# Designing a minibinder for a Salinivibrio DUF3429 protein

The target is a DUF3429 domain-containing protein from Salinivibrio.

Target sequence: MPQPDVRSSSADRTMLNLGYLGLLPFAGALGVSWTGLTVFGLAGEQLFITYSAVILSFLSGVLWGNGLDNPPPTSNRYALVLSNVFALLAWGALVKGATPLSLTVSVLTAGYFLVWLTERWIRYRQQKNDQPAGYQTMRDRLTLSVMAFHALLLFAN

Starting binder: DHHKKKSKKLQKAIYTFMIKIADGFQEDTVEDKKDVQKRIKKLKKKIKKAGKNASQEDKDLLASLESLDTNPGGAYSDLEVIKAILRAALAAV

Here is the predicted structure of the unmutated complex.
Amino acid sequence: MPQPDVRSSSADRTMLNLGYLGLLPFAGALGVSWTGLTVFGLAGEQLFITYSAVILSFLSGVLWGNGLDNPPPTSNRYALVLSNVFALLAWGALVKGATPLSLTVSVLTAGYFLVWLTERWIRYRQQKNDQPAGYQTMRDRLTLSVMAFHALLLFAN
Amino acid sequence: DHHKKKSKKLQKAIYTFMIKIADGFQEDTVEDKKDVQKRIKKLKKKIKKAGKNASQEDKDLLASLESLDTNPGGAYSDLEVIKAILRAALAAV
């Protein structure tokens, strides 16, 4: 059995596990919002929005990195421009906070949807699969879950 | 007041726009699958024609393309779920 393949699989599993664990703060913040408690002096809605903005900014960085690695210059340009747009959306969400909450949540939802679409569009254009096994499935499930959490926050508030 | 009405109008526009983009991308998802299948077919013919002389690069590319073609309805189905979430959010605004 090749040991280098096992080591590569281990790093891939760590990445996937950490990706899925990233859903926990969303669920936690939603729970804090439903109970009316505060954590660190913040309402659940504030915890949700701030974590959401941080994760969206992180995803914009991943998009930027993917754009640098791909051959077509047009796709690289779009990835670099869009990654900055998404990072600015995340910053704007932090500035606006919950004023009003529903607008901030709607903008963040659009960010997660558009990042996901941009990633898929770039991957299609490169027509290579150099991503770890299970990565695309993880990103799909995370995007669906995160968008559902944002919708649930709208209904709760 | 006018600010609340403008904000709700913008929020509704955001969700409506996303639903329209999802519709368009679902059409593209069907074309993506067809393109990958075409490339697989061409590459299989190239490898078969080359026989013993087939390059390892071509064989590795075929394996990569076949791994991409594992769930032909996945993106379309994902977008159906996303549109349901967006419609629910639109109703909540």

All structures and binding outcomes here are computed predictions, not measurements.

## 1. Q11I and L79W

Binder Gln11, in helix 1, hydrogen-bonds to target Ser102 and touches Leu103, while binder Leu79, in helix 2, rests against target Trp116. The mutant is a far poorer predicted binder, and the starting design remains the incumbent. No reliable pose emerges. Branched isoleucine or bulky tryptophan may crowd the interface, but their effects cannot be separated.

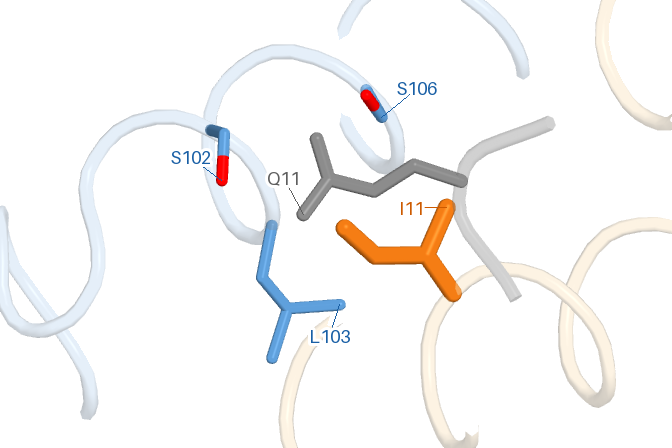
Q11I is shown with the old side chain in gray, the new one in orange, and target Ser102, Leu103 and Ser106 in blue. Here and below, any dashes link polar atoms that lie close in one sampled model; some don't hold up in repeat predictions, and the text doesn't count them.

## 2. M18R and V81G

Binder Met18 lies across target Thr109, Ala110 and Phe113, and binder Val81 meets target Leu144. Computed binding falls steeply, so both substitutions are dropped. The complex has no dependable geometry. Arginine probably brings charge into a largely nonpolar patch, while glycine removes a side chain and tends to weaken helices.

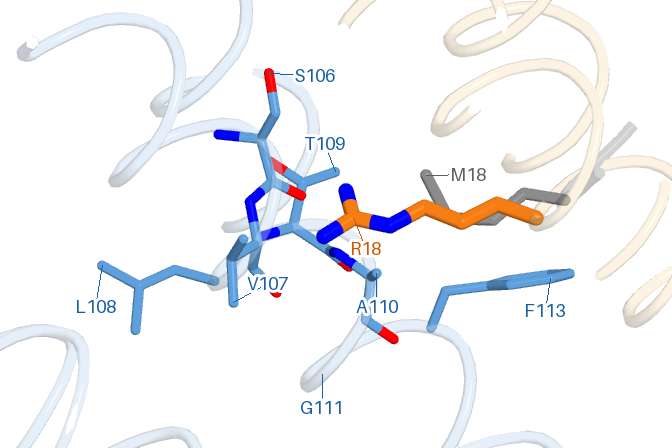
M18R, overlaid on the incumbent's pose, is shown with target Thr109, Ala110, Phe113 and their neighbors.

## 3. Q11A and A75D

Binder Gln11 contacts target Ser102 and Leu103, and binder Ala75, in helix 2, only grazes target Arg120. The pair is predicted to boost binding greatly, making this mutant the incumbent.

Asp75 forms a salt bridge with Arg120, and Ala11 still touches Ser102 without the hydrogen bond. Binder Tyr15 loses its hydrogen bond to target Ser106 but reaches Leu154, while binder Ser7 and Ile14 gain target Pro100 and Ser106, respectively. Charge pairing and a closer fit of helix 1 could both contribute.

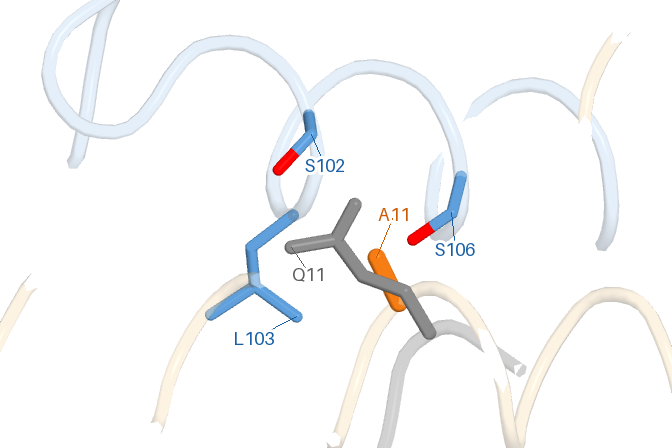
Q11A is shown beside target Ser102, Leu103 and Ser106.

## 4. K42A, S67N and P72L

Binder Lys42 in helix 1, and Ser67 and Pro72 in helix 2, have no lasting contact with the target. Computed binding goes up, and all three substitutions carry forward. Ala42 and Asn67 stay clear, but Leu72 and binder Leu68 now lean on target Tyr124. Nonpolar cover for this ring is a plausible source of the gain, and removing proline may also ease helix formation.

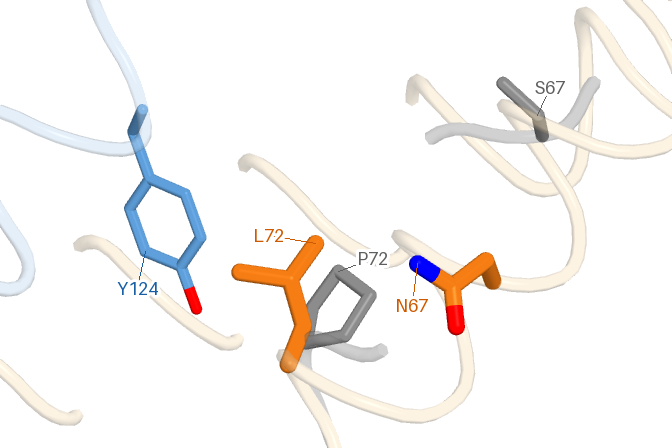
P72L and S67N are shown with target Tyr124.

## 5. S7M, N71W and V93N

Binder Ser7 touches target Pro100 and Leu103, binder Asn71 brushes target Arg120 and Tyr124, and the binder's terminal Val93 contacts target Ser102. This mutant is a poorer predicted binder and is set aside. Met7 keeps the same partners, Trp71 lies against target Arg123 and Tyr124, and Asn93 only skims Ser102 and Leu154. Looser packing at the terminus may outweigh the added aromatic contact.

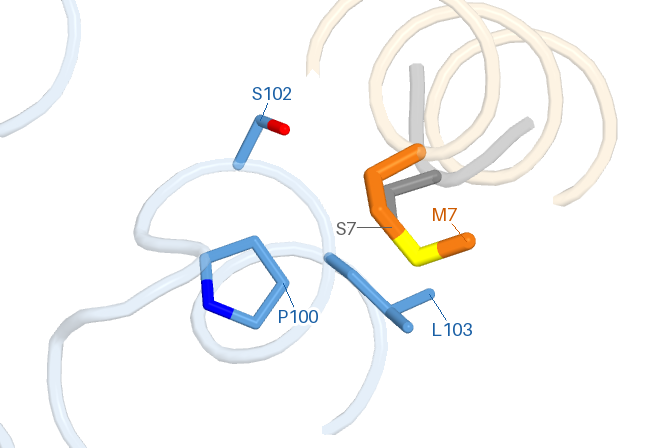
S7M is shown with target Pro100, Ser102 and Leu103.

## 6. L72F and L86F

Binder Leu72 and Leu86 rest on target Tyr124 and Met147, respectively. Predicted binding is about the same, and the incumbent stays. Phe72 keeps Tyr124, while Phe86 adds target Thr109 and Phe113. Binder Tyr15 and Met18 lose Thr109, among other shifts, so the larger ring seems to redistribute packing without improving it.

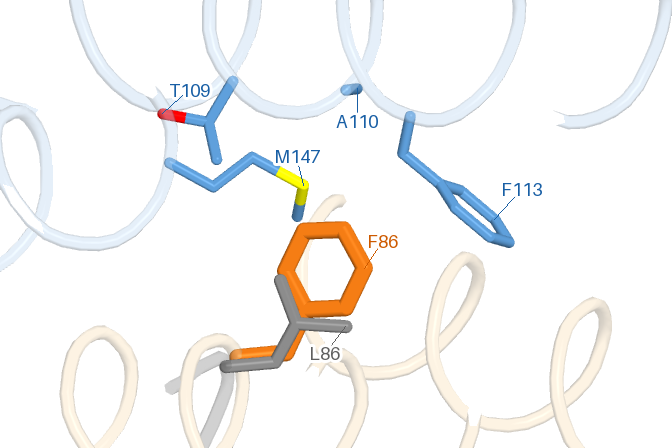
L86F is shown among target Thr109, Ala110, Phe113 and Met147.

## 7. S7M, D78F and V81F

Binder Ser7 sits by target Pro100 and Leu103, and binder Val81 by target Leu144. Binder Asp78 touches target Trp116 and lies near the like-charged Asp140. The substitutions are predicted to diminish binding sharply, and none is kept.

Phe78 contacts target Trp116, Asp140 and Thr143, but Phe81 hardly reaches Leu144 and Met7 retains only Pro100. Binder Leu79 and Ile82 both lose Trp116, suggesting that the rings push helix 2 out of position.

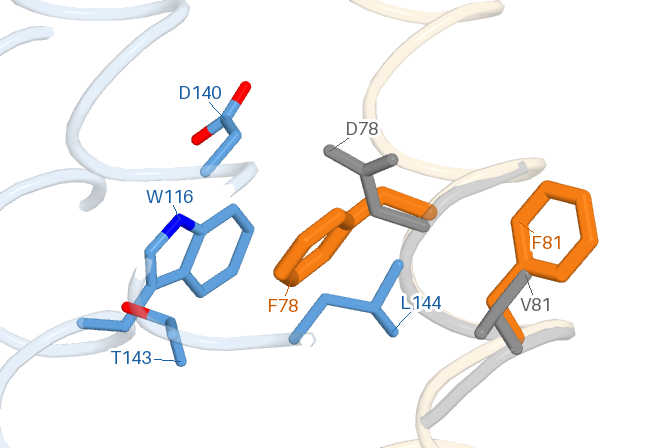
D78F and V81F are shown with target Trp116, Asp140, Thr143 and Leu144.

## 8. S64V and V81L

Binder Ser64 makes no regular target contact, while binder Val81 meets target Leu144. Computed binding holds level, leaving the incumbent in place. Val64 stays off the interface, Leu81 preserves the Leu144 contact, and binder Ile85 joins it. A slightly larger aliphatic side chain apparently fits at position 81.

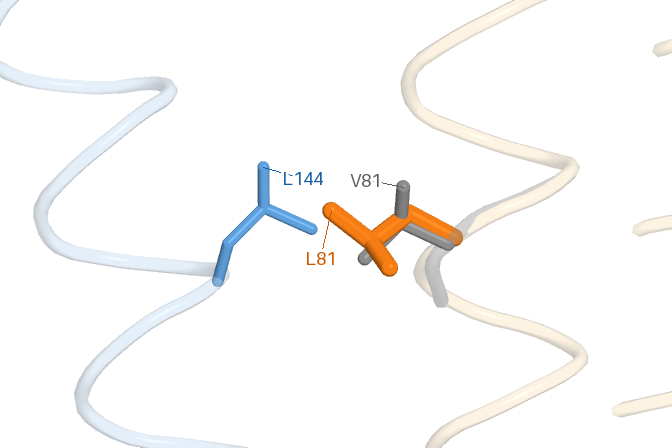
V81L is shown next to target Leu144.

## 9. Y15F, D75E and A89R

Binder Tyr15 contacts target Ser106, Thr109 and Leu154, and binder Ala89 faces target Ala151. Binder Asp75 pairs with target Arg120 and hydrogen-bonds to Tyr124. The result is a much poorer predicted binder, which is discarded.

No trustworthy pose is available to explain the loss. A long, charged arginine in an alanine-to-alanine contact is a likely cause, although the missing tyrosine hydroxyl or glutamate's extra length could also matter.

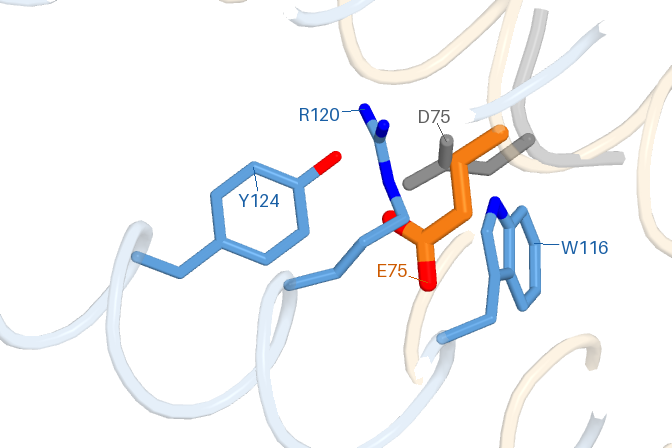
D75E, overlaid on the incumbent's pose, is shown with target Trp116, Arg120 and Tyr124.

## 10. I14V and A63V

Binder Ile14 lies against target Ser106, and binder Ala63 has no persistent target partner. Predicted binding barely moves, so neither substitution is adopted. Val14 still reaches Ser106 and Val63 makes no stable contact, suggesting that isoleucine's extra carbon is dispensable.

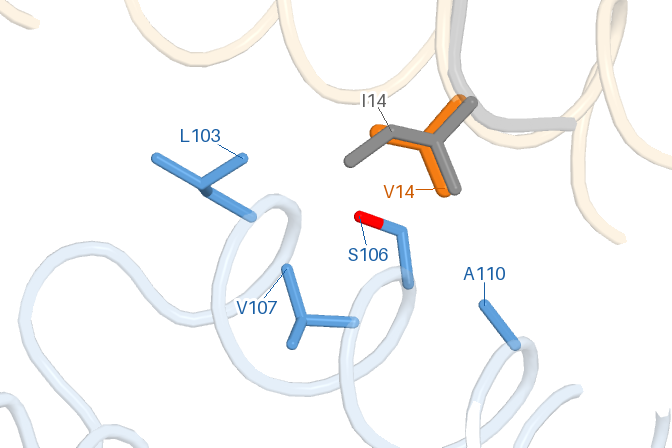
I14V is shown with target Leu103, Ser106, Val107 and Ala110.

## 11. R39E and D78N

In the incumbent, binder Arg39 has no sustained target contact, while binder Asp78 touches target Trp116 close to Asp140. The mutant is a better predicted binder and becomes the incumbent.

Asn78 keeps Trp116 and hydrogen-bonds to Asp140. Binder Asp75 packs less closely on target Arg120 but retains the salt bridge. An amide of similar size probably turns repulsion between two carboxylates into attraction, though Glu39, still off the interface, may contribute indirectly.

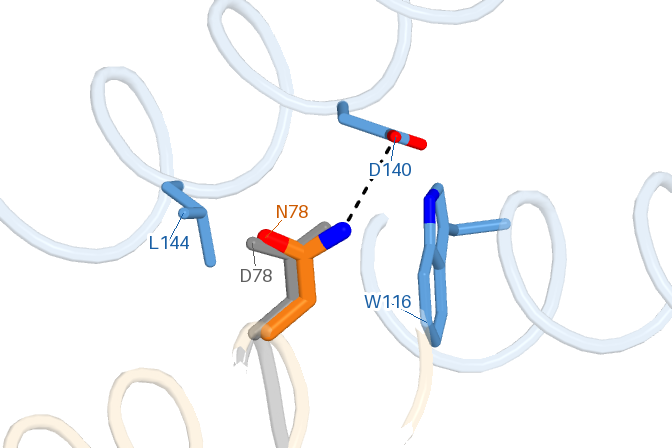
D78N is shown with target Trp116, Asp140 and Leu144.

## 12. A11Q, L68Q and A88E

Binder Ala11 touches target Ser102, binder Leu68 covers target Tyr124, and binder Ala88 grazes target Phe155. Computed binding goes down, and the incumbent stands.

Gln11 again hydrogen-bonds to Ser102, as does binder Tyr15 to target Ser106, and Glu88 meets Phe155. However, Gln68 leaves Tyr124, and binder Ser7 and Ala89 lose target Pro100 and Ala151. The recovered hydrogen bonds seem not to compensate for lost packing.

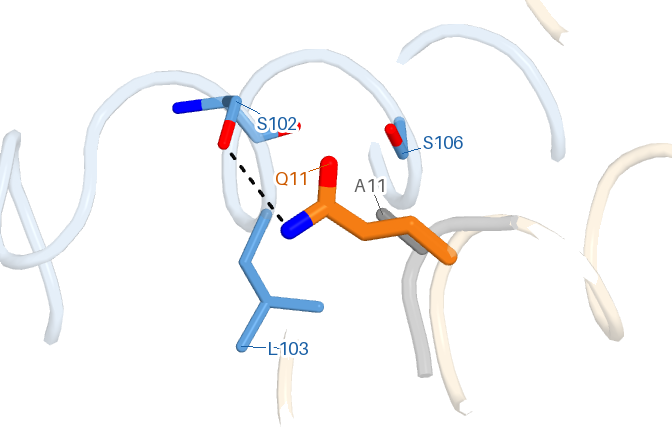
A11Q is shown beside target Ser102, Leu103 and Ser106.

## 13. S7A and D32N

Binder Ser7 contacts target Pro100 and Leu103, whereas binder Asp32 now lacks a consistent target partner. The pair has little effect on predicted binding and is not retained. Ala7 keeps both contacts and Asn32 gains none, so the serine hydroxyl appears unnecessary.

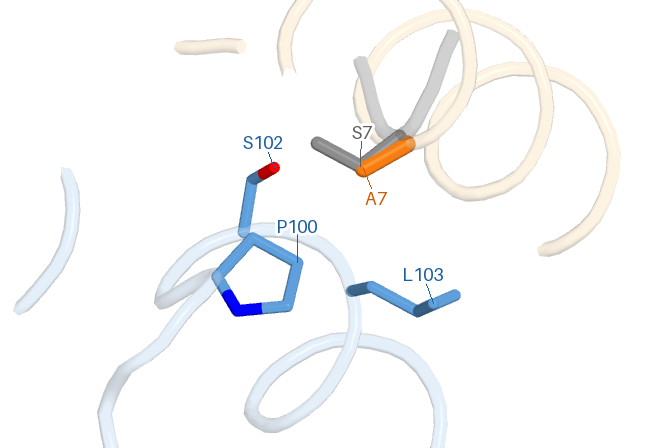
S7A is shown with target Pro100, Ser102 and Leu103.

## 14. S77N and V81I

Binder Ser77 does not steadily engage the target, and binder Val81 adjoins target Leu144. Computed binding is essentially unchanged, as is the incumbent. Asn77 remains free, and Ile81 meets Leu144 as valine and leucine do, implying that all three offer comparable nonpolar surface.

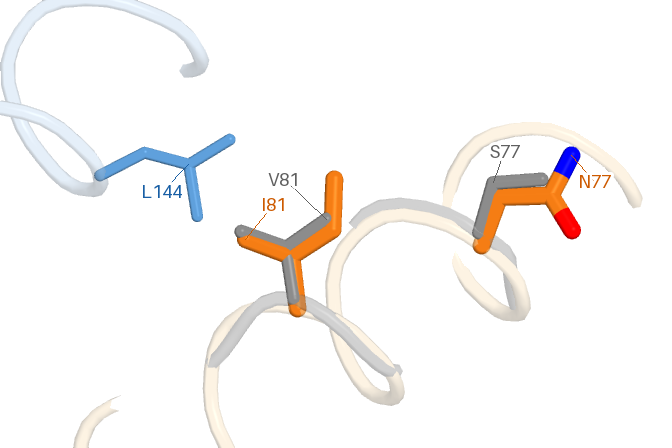
V81I and S77N are shown with target Leu144.

## 15. L86T and A92I

Binder Leu86 contacts target Met147, and binder Ala92 sits against target Leu154 and Phe155. The mutant is neither a better nor a poorer predicted binder, and the incumbent stays. Thr86 scarcely touches Met147, Ile92 keeps both partners, and binder Ala89 loses target Ala151. Both positions may be tolerant, or their effects may cancel.

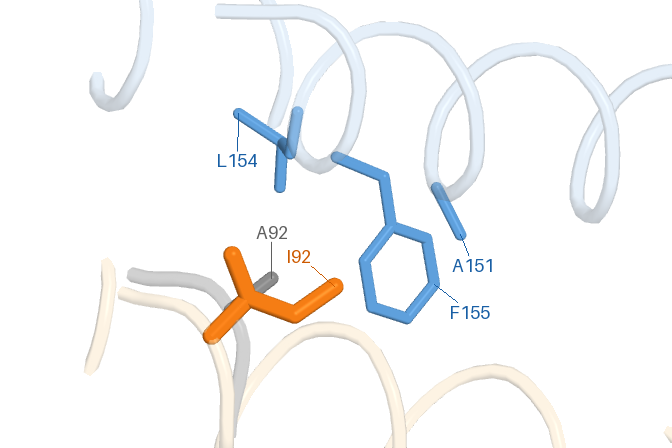
A92I is shown with target Ala151, Leu154 and Phe155.

## What the target wants from a binder

The best design is mutant 11, which carries Q11A, R39E, K42A, S67N, P72L, A75D and D78N. It is a far better predicted binder than the start, with a confidently modelled interface.

Final binder: DHHKKKSKKLAKAIYTFMIKIADGFQEDTVEDKKDVQKEIKALKKKIKKAGKNASQEDKDLLASLENLDTNLGGDYSNLEVIKAILRAALAAV

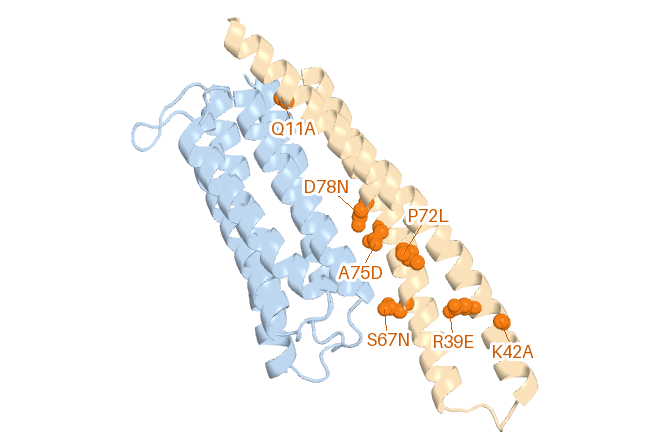
The final complex is shown with the target in pale blue, the binder in pale orange, and side chains that differ from the start as orange spheres.

The predictions favor two helices presenting mostly nonpolar faces. In binder helix 1, Met18, Ile21, Ala22 and Phe25 cover target Phe113 and Leu117, Tyr15 spans Ser106 to Leu154, and small residues suit positions 7 and 11. In helix 2, Leu79, Ile82 and Ile85 together cover target Trp116, Leu144 and Met147. Position 81 accepts valine, leucine or isoleucine, and Ala89 fits against target Ala151.

Beside this core, the predictions favor binder Asp75 opposite target Arg120, Asn78 opposite Asp140, and nonpolar residues at 68 and 72 around Tyr124. Because substitutions come in groups, individual assignments remain inferences. The features to avoid appear to be arginine at binder positions 18 or 89, glycine at 81, paired aromatic rings at 78 and 81, an acid facing target Asp140, and hydrogen bonds gained at the expense of close packing.